# Minibinder variants against CsgF

The target was the bacterial curli production assembly/transport component CsgF.

Target sequence: MSTDTSLGTTKNPYPVTLTAGFDGNNQPYFLYFDPQGKPMSSPLVIPAAKPSYDSIRFTQTGDATQLRLWAAVTHTLDNSSPVPQGDNLLLALGGSVAITVNLGTWRGTVLIFVQLDAAGNVVKLVPTPDPTTENDG

Starting binder sequence: LSPEDLKNINVDLQNYTWKDKNGKDRDFYLVAVLAKDKDGELEQSAYFVPKSEKTPEEIVLDAKIRMYYRIQ

Co-folded model of the target and the binder:
């Protein structure tokens, strides 16, 4: 796993949970919730706090037999630098992954799920729709 | 590297667009790659490539070559 040195730290993450599944048209859906269980939608806003949050942590809850959180990928479009071609994945561990979002900044963030068949084999990578994450602190 | 070496590496490109703070559209491919190594173990990667840098064909070939060396 390579590291993008511009990301900073994840020592004080804002915790967000999410659930994933397929709707009645067999399309993937993703629902996000703040620490109090209140629904969130893009842009995912990290609130002001003391001490300030430096990051956001995504934790999958609920049924993970069809879609399992695998990784997160970010992009840094507003400074015109392209995303490096290397392994800029932040792999999930125990259904959880944290992404640095420095105070006063925003990032395009894509969570990547693996789609599992009935035997538990990975058959596809399924990215989330373009959530933007901002740190209002 | 031969076409035979690369044939079992699956690459999917997905379009991704967002507006920068000046309202300008910035277009990317999200590149998703799946392969099995010779022992049958699955390897996965994903990353963004700006559309202005390379053609889809170049992106797929680069992704396959990168994954090939990863699964050795």

Every structure and outcome here was computed, and none rests on a binding measurement.

## P50W

With P50W engineered into the binder, the target was predicted to find it a tighter partner. Pro50, in the binder's third strand, had made no lasting contact, whereas tryptophan lay against the target's His75 and Pro82. Its broad indole probably helped by covering these two rings, even though binder Trp18 shifted its packing from target His75 and Trp106 to Val110. The edit was carried forward.

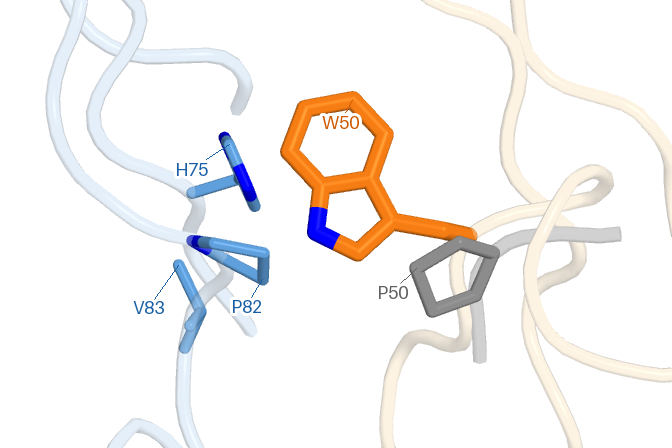
P50W, with the old side chain in gray, the new one in orange, and target residues His75, Pro82 and Val83 in blue. In every panel, a dashed line is a polar contact in that particular model; the text counts only contacts that most of the models share.

## R66K

In silico, the R66K variant's affinity was on par with the best design so far. Neither arginine nor lysine at this site in the binder's second helix engaged the target steadily, and the swap preserved the positive charge. Arg66 stayed.

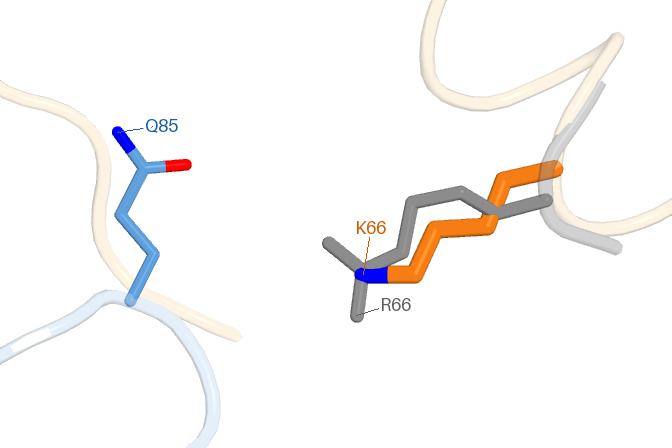
R66K, shown with target Gln85.

## A32G

Predicted binding with A32G held. Ala32, in the binder's second strand, had rested on the target's Leu125, which glycine only grazed. Binder Trp18 also lost a hydrogen bond to target Thr132. Alanine's methyl group apparently contributed little, but removing it offered no advantage, and the edit was not kept.

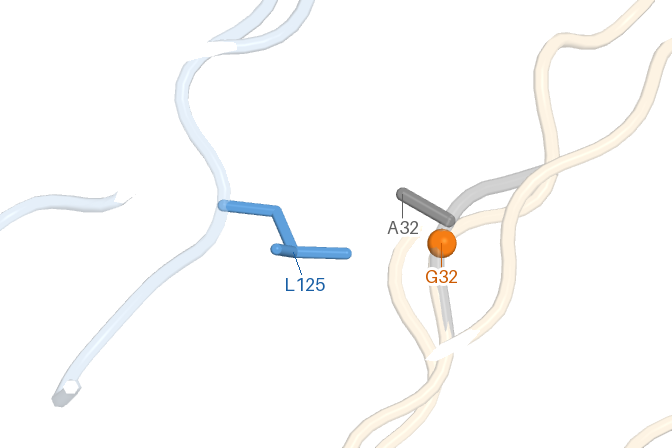
A32G beside target Leu125.

## L30Y, L34E and K54P

The modelled affinity of the L30Y, L34E and K54P variant decreased. In the binder's second strand, Tyr30 kept leucine's contacts with target Val73, Ile112 and Pro127 and added Val110. Glu34 brushed target Leu125 instead of Val122, Val123 and Lys124, while binder loop position 54 stayed out of contact. Placing a hydroxyl and a charge near hydrophobic side chains may have been costly, but no single edit could be blamed. All three were dropped.

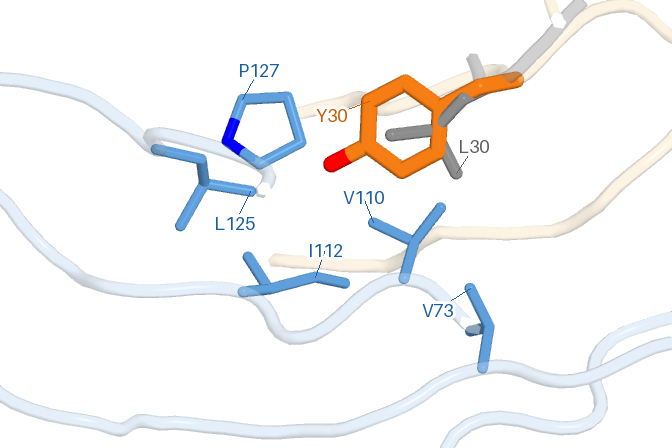
L30Y among target Val73, Val110, Ile112, Leu125 and Pro127.

## A32M

Given A32M, the binder was expected to be a tighter partner for the target. Methionine retained alanine's contact with target Leu125 and extended to Pro127. Binder Trp18 again lost its hydrogen bond to target Thr132, as it had with glycine, so the gain more likely came from a long, flexible side chain covering extra nonpolar surface. Met32 was carried forward.

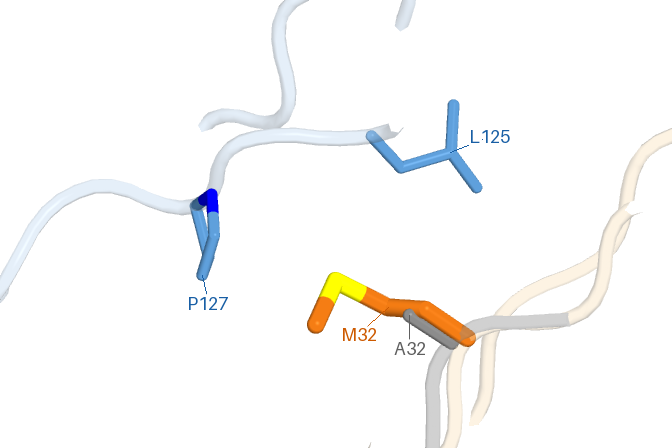
A32M with target Leu125 and Pro127.

## Q44P

The Q44P variant's computed affinity matched that of the best design so far. Gln44, in the binder's third strand, lay against target Trp70, and proline touched both Trp70 and Leu125. Proline lacks a backbone NH and tends to distort strands, which may have offset the added contact. The edit was set aside.

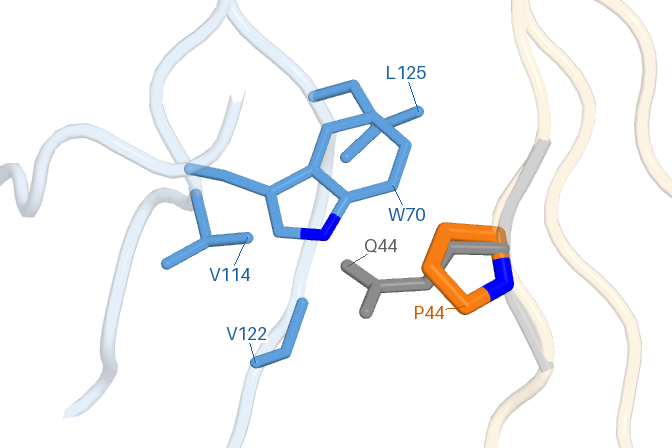
Q44P near target Trp70, Val114, Val122 and Leu125.

## Q44Y, A46G and K54L

Predicted binding with Q44Y, A46G and K54L worsened sharply. Binder Tyr44 added target Val122 and Leu125 to the existing Trp70 contact, but binder Leu34 lost its hold on Lys124 and Leu125. Further along the third strand, Gly46 skimmed only target Val73 and Leu89, where alanine had also brushed Trp70 and Ile112. Binder Leu54 made no steady contact. Tyrosine may have crowded out Leu34, or glycine loosened the strand; the variant could not separate these possibilities and was discarded.

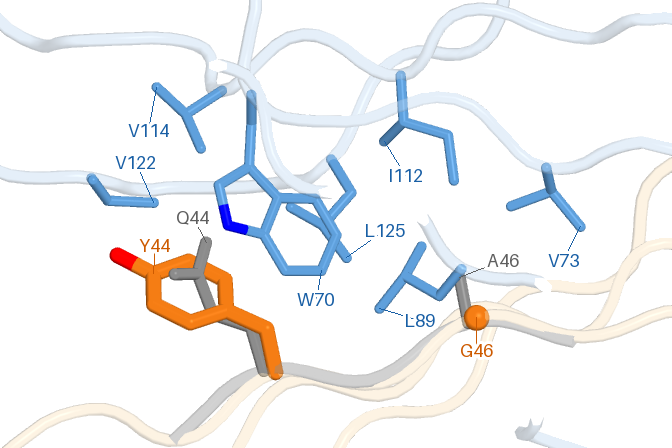
Q44Y and A46G with target Trp70, Val73, Leu89, Ile112, Val122 and Leu125.

## L30W

The L30W variant's predicted affinity fell steeply. Binder Leu30 had fitted against target Val73, Ile112 and Pro127, but the tryptophan variant could not be placed reliably, leaving its contacts unknown. An indole may simply have been too large, a reading consistent with the earlier setback involving Tyr30. Leucine was retained.

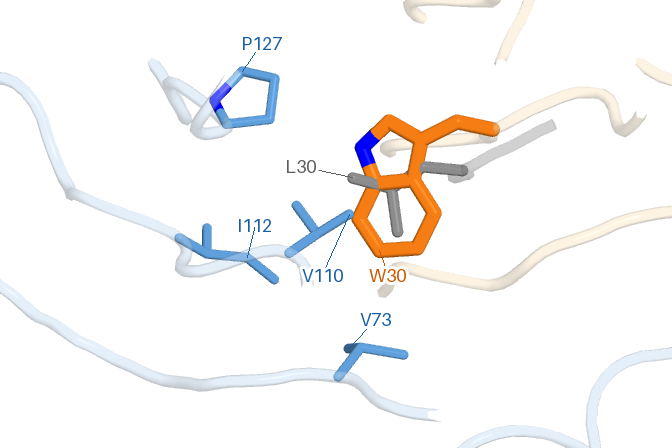
L30W with target Val73, Val110, Ile112 and Pro127.

## F48H

With F48H built in, the target was predicted to find the binder a looser partner. Phe48, in the binder's third strand, covered target Val73, Thr74, His75 and Val110. Histidine kept only Val73 and His75, and binder Gln14 came away from target Pro127. The smaller, more polar ring probably suited this largely hydrophobic patch less well, and Phe48 stayed.

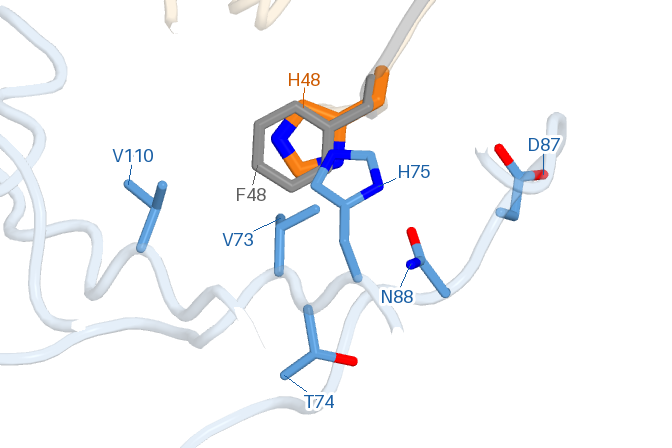
F48H beside target Val73, Thr74, His75 and Val110.

## Q44G

In silico, the Q44G variant's affinity improved over the best design so far. Glycine only grazed the target's Trp70, against which glutamine had packed. Elsewhere, binder Tyr16 gained contact with target Asp130, and binder Leu30 lost Ile112. These contacts did not clearly explain the gain, though removing a side chain may have let the strand settle more comfortably beside Trp70. Gly44 was carried forward.

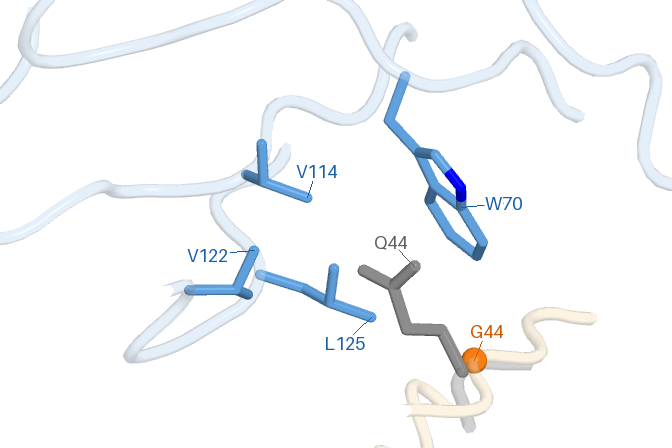
Q44G near target Trp70, Val114, Val122 and Leu125.

## E43L, G44P and W50P

Modelled binding with E43L, G44P and W50P worsened. Binder position 43 made no steady contact as either residue. Pro44 pressed on target Trp70 and Leu125, while Pro50 gave up tryptophan's contacts with the target loop at Ser81 and Pro82. Binder Tyr16 also lost target Asp130. Two previously favorable edits had been replaced at once, and either change could have contributed. The variant was dropped.

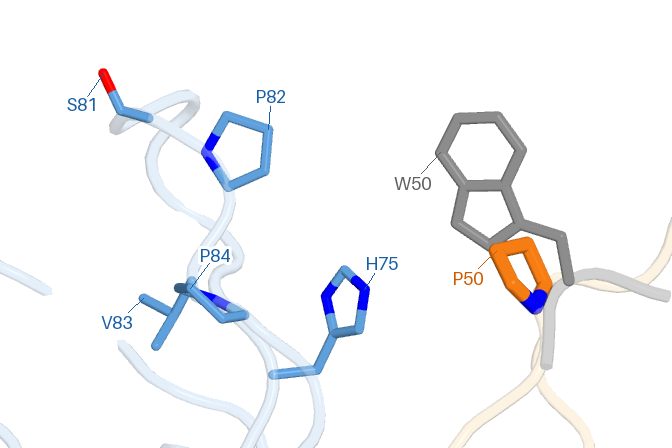
W50P with target His75, Ser81, Pro82, Val83 and Pro84.

## Q14F, W50P and E53K

The predicted affinity of the Q14F, W50P and E53K variant was maintained. Phe14, in the binder's first strand, lay on target Pro127 as glutamine had. Pro50 again surrendered target Ser81 and Pro82, and binder loop residue Lys53 lost glutamate's faint contact with Val83. Phenylalanine may have compensated by suiting the proline ring better, or Trp50 may have mattered less in this background. None of the edits was kept.

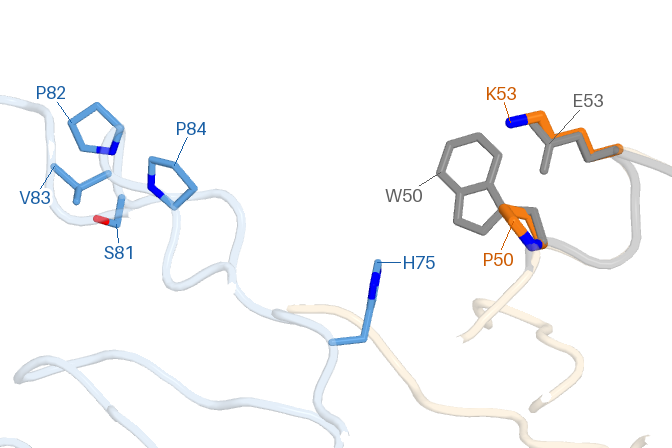
W50P and E53K with target Ser81, Pro82, Val83 and Pro84.

## T17Y

Carrying T17Y, the binder was expected to be an essentially unchanged partner for the target. Thr17, in its first strand, had only brushed target Asp130, and tyrosine found no lasting contact. Binder Arg26 gained target Leu77, while binder Trp50 lost Ser81. The new ring apparently had nothing to cover, and Thr17 stayed.

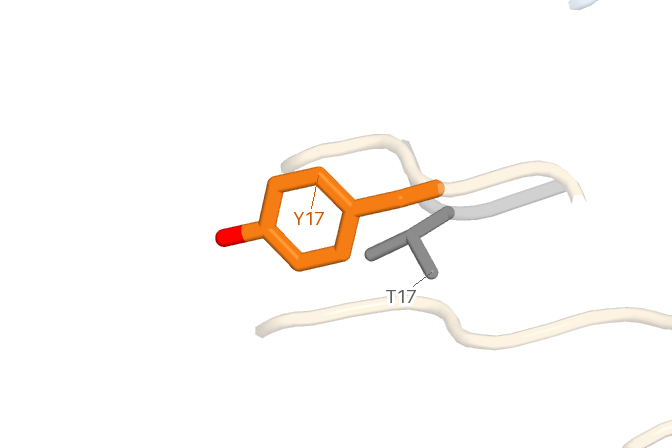
T17Y, with no target residue near enough to be drawn.

## R26Y, L34M and L42F

The computed affinity of the R26Y, L34M and L42F variant rose above that of the best design so far. In the binder's second strand, Met34 kept leucine's contacts with target Lys124 and Leu125 and added Val122 and Val123. In the third, Phe42 reached target Trp70, Val114 and Leu125 as well as Val122, leucine's only partner. Binder Tyr26 made no steady contact, where arginine had skimmed target Asn79 and Ser80. Fuller coverage of one hydrophobic patch by Met34 and Phe42 was the likeliest explanation, although no edit was tested alone. All three were carried forward.

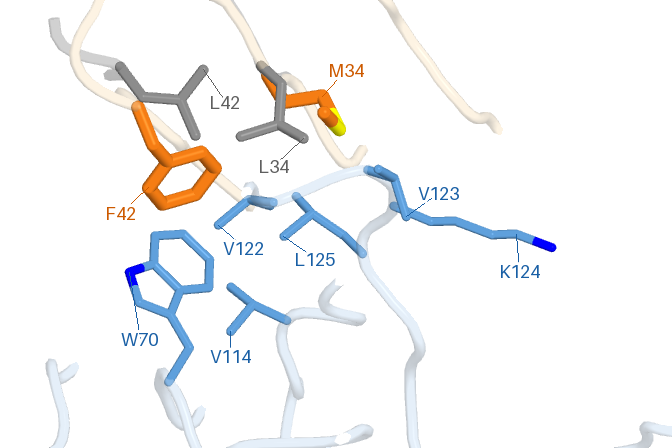
L34M and L42F with target Trp70, Val114, Val122, Val123, Lys124 and Leu125.

## D20N, F42V and F48W

Predicted binding with D20N, F42V and F48W worsened. In the binder's first strand, Asn20 left target Trp106 and merely brushed Asp78. Binder Val42 kept only Val122 of phenylalanine's target partners. Binder Trp48 still covered target Val73, His75 and Val110, and traded packing on Thr74 for a hydrogen bond to its backbone. Lost hydrophobic coverage at position 42 was a plausible cause, though the other edits may have shared in it. The variant was discarded.

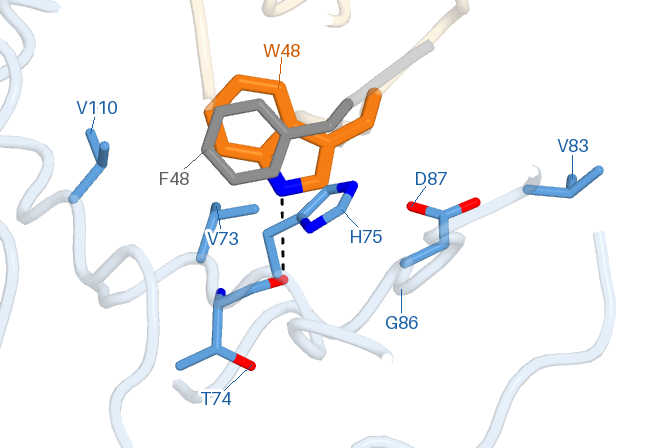
F48W with target Val73, Thr74, His75 and Val110.

## K21W, A46L and E53W

The K21W, A46L and E53W variant's modelled affinity decreased greatly. Binder loop residue Trp21 stayed against target Trp106 but could not make lysine's salt bridge with Asp136, and binder Trp53 found no partner. Binder Leu46 pressed into target Trp70, Val73, Leu89, Ile112 and Leu125, where alanine had made only light contact. Meanwhile, binder Met32 lost target Ile112 and Met34 lost Val122. Both crowding and the missing charge pair were possible causes, and the edits were dropped.

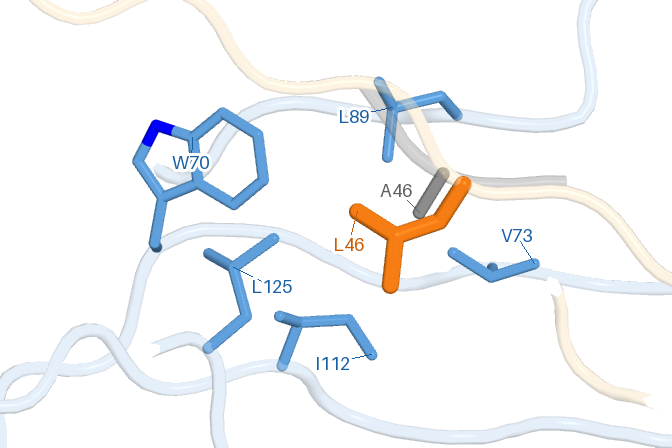
A46L among target Trp70, Val73, Leu89, Ile112 and Leu125.

## E53A

With E53A introduced, the target was predicted to find the binder neither a tighter nor a looser partner. Neither glutamate nor alanine engaged the target steadily from this loop, suggesting that the charge was dispensable. Binder Trp18 picked up target Arg107 without evident benefit. Glu53 stayed.

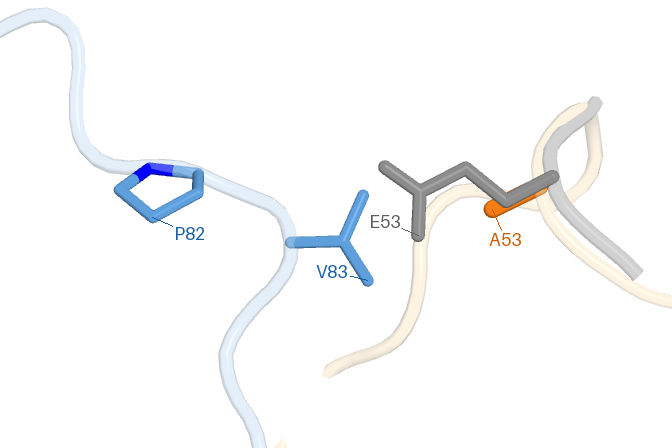
E53A with target Pro82 and Val83.

## R66D

In silico, the R66D variant's affinity was level with the best design so far. Aspartate, like arginine and lysine, made no lasting target contact from the binder's second helix. Even reversing the charge seemed to matter little here, and the edit was not adopted.

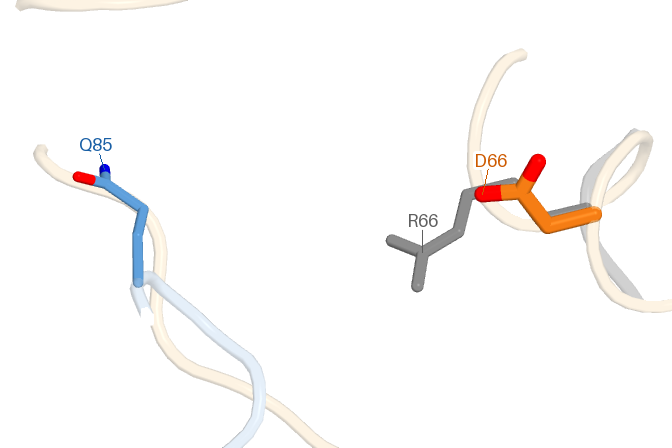
R66D, shown with target Gln85.

## A46L

Predicted binding with A46L alone worsened sharply. Alanine had lightly touched target Val73, Leu89 and Ile112. Leucine packed against Trp70 and Ile112, but binder Met32 lost Ile112, Phe28 lost target His75 and Phe48 lost Thr74. New contacts from binder Tyr16 to target His75 and from Phe28 to Leu77 did not compensate. Leucine probably overfilled a tight space and displaced its neighbors, which could also account for the earlier variant containing it. Ala46 was retained.

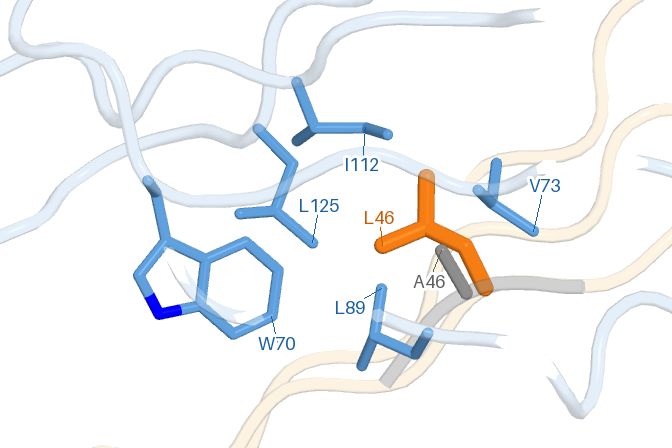
A46L on its own, with target Trp70, Val73, Leu89, Ile112 and Leu125.

## The final design

The best design overall combined R26Y, A32M, L34M, L42F, Q44G and P50W. It was predicted to bind far better than the starting design, and its interface was modelled with confidence.

Final binder sequence: LSPEDLKNINVDLQNYTWKDKNGKDYDFYLVMVMAKDKDGEFEGSAYFVWKSEKTPEEIVLDAKIRMYYRIQ

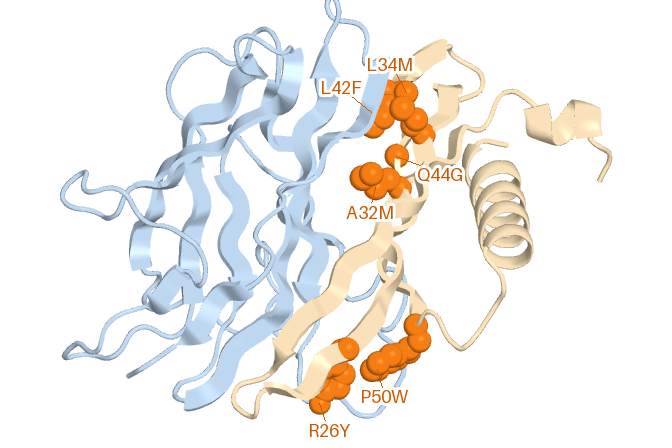
The whole final complex, with the target in pale blue, the binder in pale orange and side chains that differ from the start as orange spheres.

## What the target wants from a binder

The predictions favored close hydrophobic coverage of the target's strands. Flexible Met32 spanned target Ile112, Leu125 and Pro127, with binder Leu30 also on Pro127. Binder Met34 and aromatic Phe42, supported only as part of a combination, covered target Trp70, Val114 and the stretch from Val122 to Leu125. Binder position 48 favored phenylalanine over histidine against target Val73, Thr74, His75 and Val110. Tryptophan at binder position 50 helped when introduced and lay on target Pro82, although one combination tolerated its loss.

Other contacts were never tested singly. Binder Tyr16 lay on target Val110 and Pro131 and hydrogen-bonded to the Thr128 backbone, while binder Trp18 and Phe28 met target His75. Binder Asp20 and Lys21 rested on target Trp106, with Lys21 also pairing with Asp136.

The predictions also favored staying small at tight sites, with glycine at binder position 44 and alanine at 46. They argued most strongly against leucine at 46 and tryptophan at 30, and found little to gain from the edits at binder positions 17, 53 and 66. Added bulk appeared useful where it reached uncovered nonpolar surface without displacing neighboring contacts.